Changes to a minibinder modelled against a Maribacter MepB family protein

The target was a MepB family protein from Maribacter, or possibly one domain of it.

Target sequence: MDFLKTQITFLKSIQLELSNIIRNKESAAYEACSFRIDNHKIISRKSKITPKKIGQFVAIWKRNKEQITTPHTQEDNFNYFMILCEKEEKTGLFIFPKEILIQKNIISTSKKEGKRGIRIYPSWDSPTSPLALKTQEWQLHYFTLLPAKTTEKKYYQKLFTHK

Starting binder sequence: MSKLAQIFKALLELKKKAKSEEELYDAIKAALGSEENEIIDNSSDDEILDVLDMLDGEDSDGLSDESYAVIRVVMRQKRERKIRRRRRRRR

All structures and binding outcomes here are model predictions, and experiments might show something different.

The first round made D53Y in the binder's fourth helix, and the predicted hold on the target was essentially unchanged. Asp53 had formed salt bridges with the target's Lys53 and Arg119, rested against its Phe57 and made a backbone hydrogen bond to Lys53. Tyrosine gave up the salt bridges but kept the backbone bond, hydrogen-bonded to Arg119 and lay against Thr50, Lys53, Phe57 and Arg119. In the binder's adjoining loop, Glu58 and Ser60 gained backbone hydrogen bonds to Arg119, while Gly57 lost its own to Lys53. The new contacts may have made up for the missing charge. The starting design remained the parent.

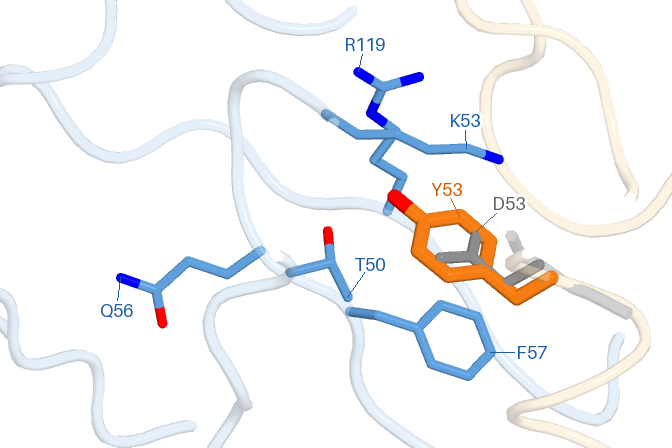
D53Y beside the target's Thr50, Lys53, Phe57 and Arg119, with the old side chain in gray, the new one in orange and target residues in blue. Here and below, any dashes link polar atoms that lie close in one sampled model; the text goes by what most predictions agree on, which may be fewer bonds.

Round two tried D53S, which, per the model, probably impaired recognition of the target. Serine preserved the backbone hydrogen bond to the target's Lys53 and the contact with its Phe57, but both salt bridges went. Unlike tyrosine, this small neutral side chain brought nothing in exchange, which likely explains the loss. The change was dropped.

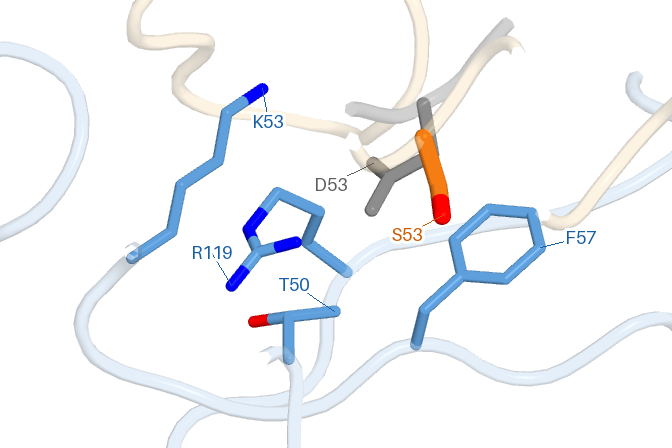
D53S with the target's Thr50, Lys53, Phe57 and Arg119.

For L49V, in round three, the predicted call was far worse. Leu49, a turn earlier on the same binder helix, had nestled among the target's Phe57, Trp61 and Arg116, where aromatic rings and the aliphatic stem of an arginine suit a hydrophobic partner. Valine reached only Phe57, and the binder's Arg79 also came away from the target's Ile68. Shorter and branched close to the backbone, valine apparently could not fill the space as leucine did. Leu49 stayed.

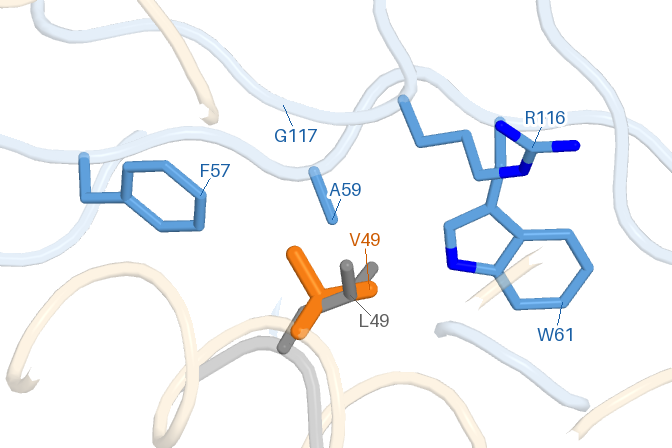
L49V among the target's Phe57, Ala59, Trp61 and Arg116.

Round four brought G57E, and the modelled interaction with the target was about the same. Gly57, in the binder loop after the fourth helix, had made a backbone hydrogen bond to the target's Lys53. Glutamate made no lasting contact with the target, despite the attraction one might expect between an acid and a lysine. The backbone bond therefore seemed dispensable, and the parent was kept.

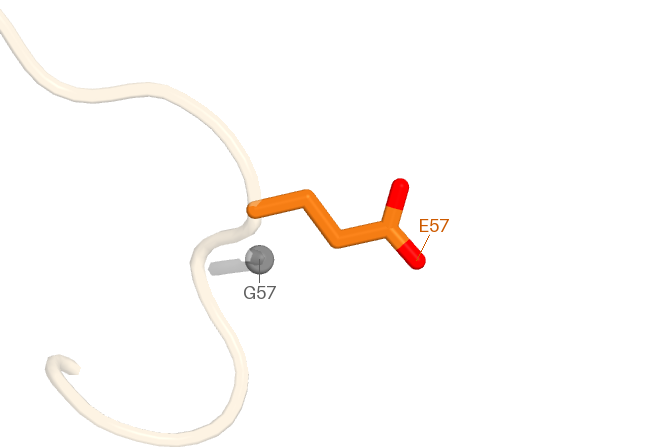
G57E, with no target residue near enough to be drawn.

The G57H variant of round five was predicted to perform on par with the parent. Histidine merely grazed the target's Lys53, in place of glycine's backbone hydrogen bond. With an acid and a ring both accepted, this loop position appeared to contribute little to the interface. The change was not carried forward.

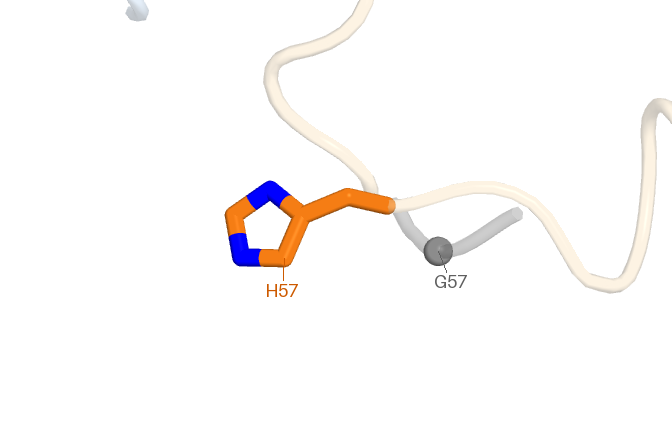
G57H, with no target residue within drawing range.

With L49H, in round six, the predicted hold on the target loosened greatly. The variant could not be placed reliably on the target, so there were no new contacts to compare with those of leucine against the target's Phe57, Trp61 and Arg116. A flat, polar imidazole is plausibly a poor substitute in a site that seems to depend on hydrophobic fit. The parent was retained.

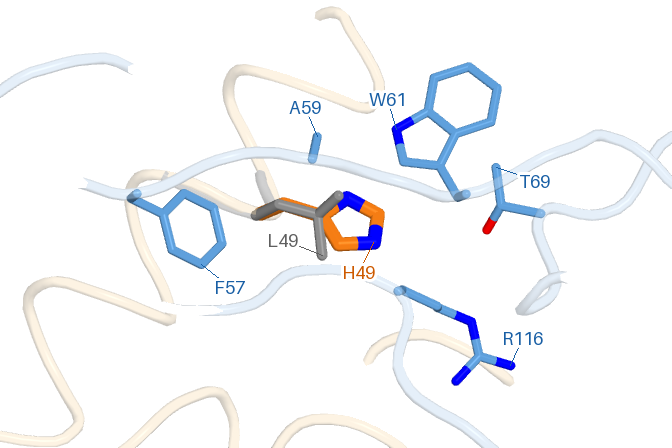
L49H with the target's Phe57, Ala59, Trp61, Thr69 and Arg116.

Round seven made E58D, which in the model probably left recognition of the target intact. Glu58, in the binder loop, had only brushed the target's Lys52 and Lys53, and aspartate was just as loosely associated with Lys53 and Ser129. Elsewhere, the binder's Arg72 settled against the target's Glu113. Shortening a peripheral side chain while keeping its charge seemed to matter little, and Glu58 was left in place.

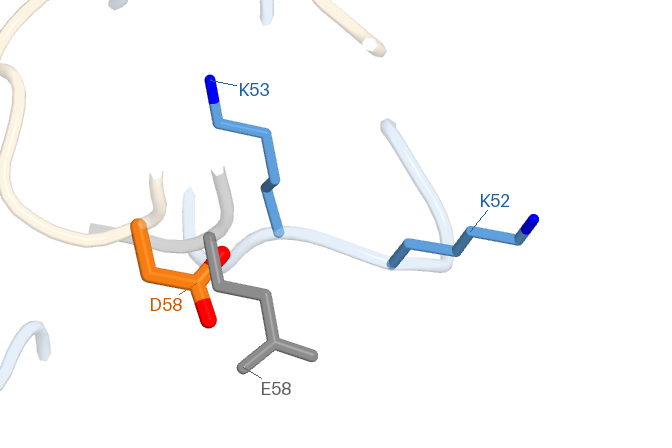
E58D near the target's Lys52 and Lys53.

For D53P, in round eight, the computed call was no real difference. Proline lost aspartate's salt bridges and its backbone hydrogen bond to the target's Lys53, and sat instead against Thr50 and Phe57. The surrounding contacts shifted too. The binder's Leu49, Leu52 and Leu63 gained packing against the target's Ala59, Phe57 and Arg119, respectively, while Asp45 left Trp61 and Tyr68 lost both its packing and its backbone-directed hydrogen bond at Arg116. Proline often disturbs a helix, but here the added nonpolar contacts may have balanced the losses. The parent did not change.

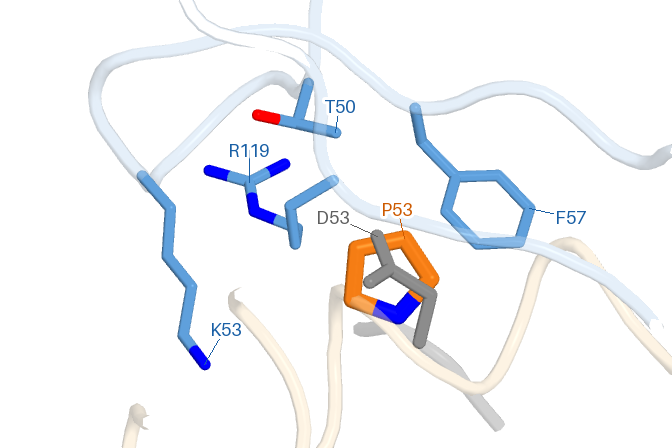
D53P with the target's Thr50, Lys53, Phe57 and Arg119.

Round nine tried D53L, and the predicted interaction with the target suffered badly. Of aspartate's contacts, leucine retained only the one with the target's Phe57, and the binder's Tyr68 lost its hydrogen bond to the backbone of the target's Arg116. Hydrophobicity alone was evidently not enough. Both tolerated replacements, tyrosine and proline, had reached Thr50 and come with gains elsewhere, whereas leucine shed the polar contacts with no such compensation. It was discarded.

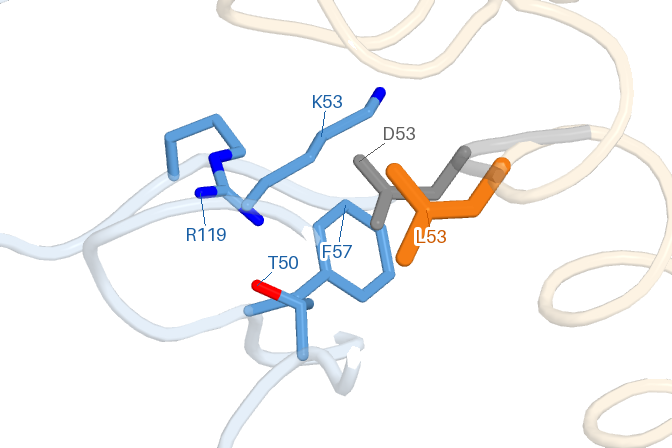
D53L beside the target's Thr50, Lys53, Phe57 and Arg119.

The D53K variant of round ten was predicted to perform far worse than the parent. No dependable binding arrangement emerged, so any explanation has to come from the parent's structure. Lysine would put a positive charge where aspartate had paired with the target's Lys53 and Arg119, presumably turning attraction into repulsion. Asp53 was kept.

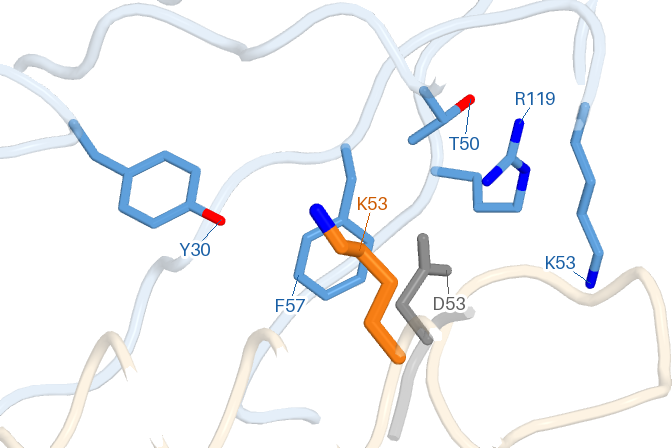
D53K with the target's Tyr30, Thr50, Lys53, Phe57 and Arg119.

With D46N, in round eleven, the modelled hold on the target loosened. Asp46, on the binder's fourth helix, had hydrogen-bonded to the target's Ser27 and Trp61 and lain against Ser27 and Tyr30. Asparagine kept both hydrogen bonds and the Tyr30 contact, while its packing moved from Ser27 to Trp61, which the binder's Asp45 no longer touched. Such small shifts do not fully explain the result, though a charged carboxylate may accept these hydrogen bonds more strongly than an amide. The change was set aside.

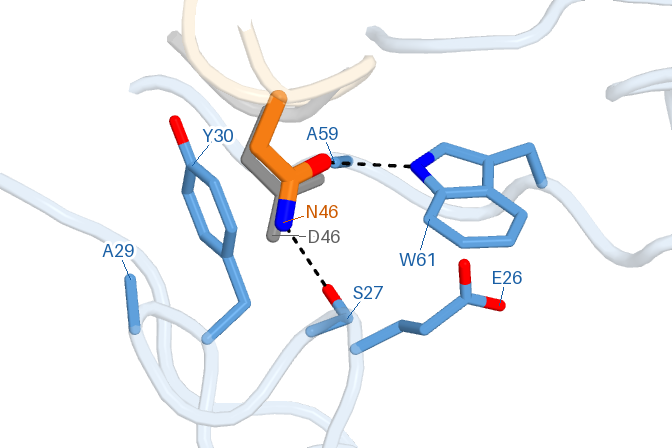
D46N near the target's Ser27, Tyr30 and Trp61.

Round twelve made R79Q, which, according to the model, probably enhanced recognition of the target. Arg79, on the binder's fifth helix, had hydrogen-bonded to the backbone of the target's Glu66 and leaned on Gln67 and Ile68. Glutamine lost that bond but stayed against Gln67 and Ile68, and the binder's Asp61 gained a hydrogen bond to the target's Tyr121. The local contacts alone do not account for the gain. Removing a positive charge may have helped against a lysine- and arginine-rich surface, provided the packing survived. R79Q was carried forward as the new parent.

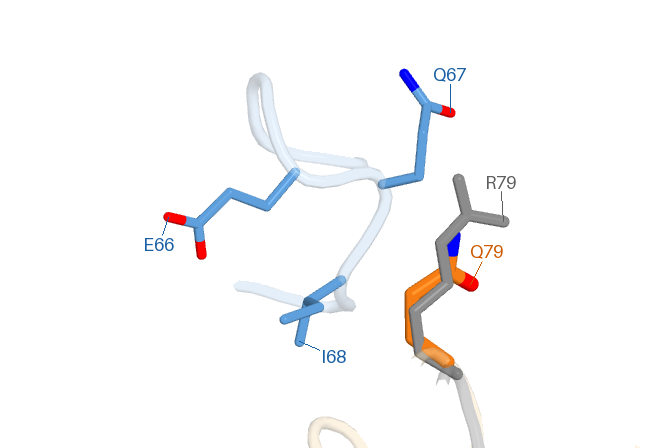
R79Q alongside the target's Glu66, Gln67 and Ile68.

For D50E, in round thirteen, the predicted call was about level with the new parent. Asp50, on the binder's fourth helix, had a hydrogen bond to the target's Tyr30 and a salt bridge with its Lys48. Glutamate kept both and added packing against Tyr30 and Phe57, while the binder's Asp61 lost its bond to the target's Tyr121. This site seemed to accommodate a carboxylate at either length. The R79Q design remained the parent.

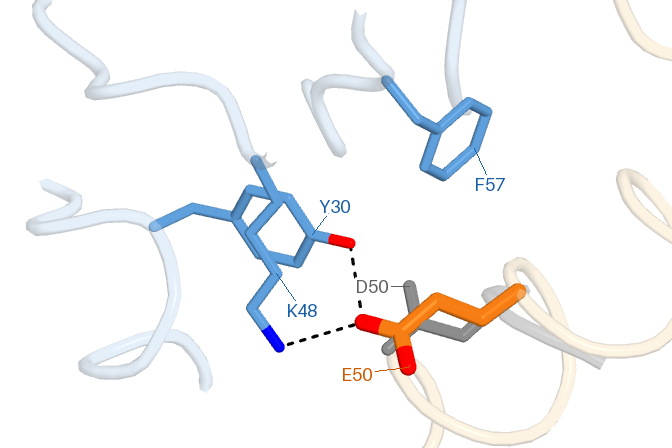
D50E with the target's Tyr30, Lys48 and Phe57.

Round fourteen tried Q79L, and the computed interaction with the target suffered. Glutamine had touched both Gln67 and Ile68 on the target, but leucine met only Ile68. Since leucine is also uncharged, neutrality could not be all this position needed. Glutamine's polar, unbranched side chain probably suited the neighbouring Gln67 better, and Gln79 was retained.

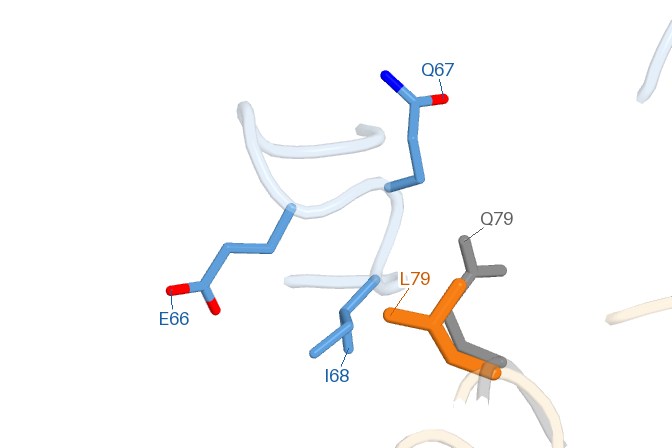
Q79L next to the target's Glu66, Gln67 and Ile68.

The D45Q variant of round fifteen was predicted to perform worse than the parent. Asp45, on the binder's fourth helix, had formed a salt bridge with the target's Arg63 and a hydrogen bond to its Thr69. Glutamine kept the hydrogen bond and lay against Trp61 and Thr69, but could not make the salt bridge. In the binder loop, Ser60 also lost a hydrogen bond to the target's Lys53, and Asp61 lost its contacts with Tyr121 and Leu131. The missing charge pair was the likeliest cause, though the loop may have contributed. The change was dropped.

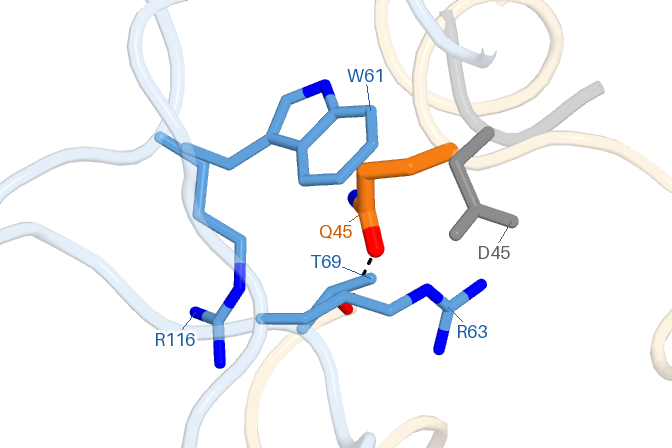
D45Q among the target's Trp61, Arg63, Thr69 and Arg116.

With F8K, in round sixteen, the predicted hold on the target tightened. Position 8 lies in the binder's first helix, and neither phenylalanine nor lysine made sustained contact with the target. The differences were all elsewhere. The binder's Asp45, Asp53 and Met54 gained packing against the target's Thr69, Arg119 and Lys53, respectively, while Gly57 and Ser60 lost hydrogen bonds to Lys53, and Asp61 lost its bond to Tyr121. The effect was presumably indirect, perhaps through the way the binder's helices sat together, but the contacts do not establish a mechanism. F8K joined R79Q in the parent.

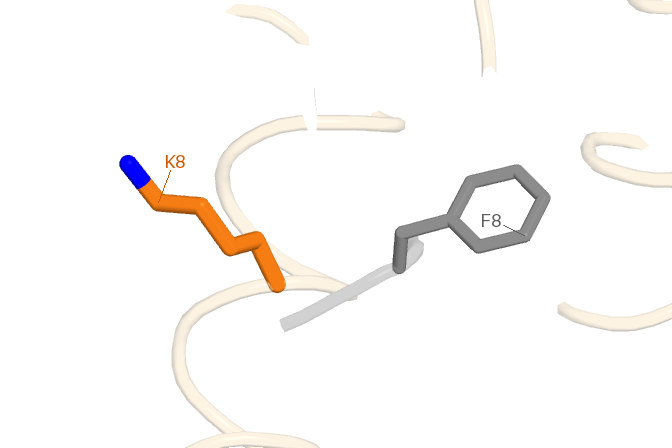
F8K, with no target residue close enough to be shown.

Round seventeen made L49F, which, per the model, probably impaired recognition of the target severely. In this parent Leu49 sat against the target's Phe57 and Arg116, and with phenylalanine no trustworthy placement of the binder was found. The larger, rigid ring may simply not have fitted. Taken with valine and histidine, this suggested that the site needed leucine's shape as well as its hydrophobicity. The change was rejected.

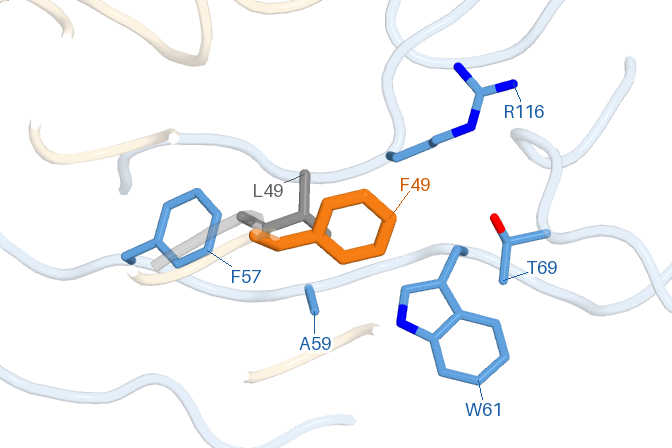
L49F with the target's Phe57, Ala59, Trp61, Thr69 and Arg116.

The best design overall was F8K+R79Q, which was predicted to bind far better than the starting design and had a confidently modelled interface.

Final binder sequence: MSKLAQIKKALLELKKKAKSEEELYDAIKAALGSEENEIIDNSSDDEILDVLDMLDGEDSDGLSDESYAVIRVVMRQKQERKIRRRRRRRR

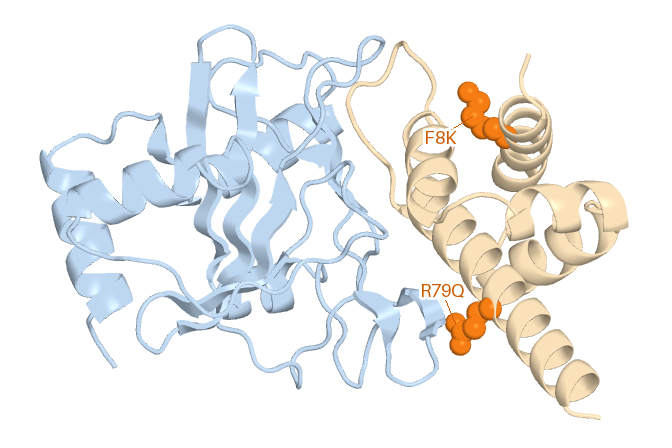
The whole final complex, with the target in pale blue, the binder in pale orange and the side chains changed by F8K+R79Q as orange spheres.

Against this target, the predictions favored a helix that presents a closely fitting hydrophobic residue flanked by acids. Binder position 49 needed leucine against the target's Phe57 and Arg116, and the smaller, polar and aromatic replacements were all heavily penalized. Around it, the model preferred Asp45 facing the target's Arg63 and Thr69, Asp46 facing Ser27 and Trp61, and either acid at position 50 facing Tyr30 and Lys48. Amides at 45 and 46 were best avoided. Position 53, near the target's Lys53 and Arg119, was well served by aspartate and tolerated tyrosine or proline, but disfavored serine and, much more strongly, leucine and lysine.

On the binder's fifth helix, the predictions favored glutamine over arginine or leucine at position 79, beside the target's Ile68. Away from the interface, they favored lysine over phenylalanine at position 8, for reasons that remained unclear. Binder loop positions 57 and 58 were indifferent to the changes tried. The final model also placed the binder's Asp61, Tyr68, Arg72, Met75 and Arg76 on the target, but these were never varied, so their side-chain preferences remained untested.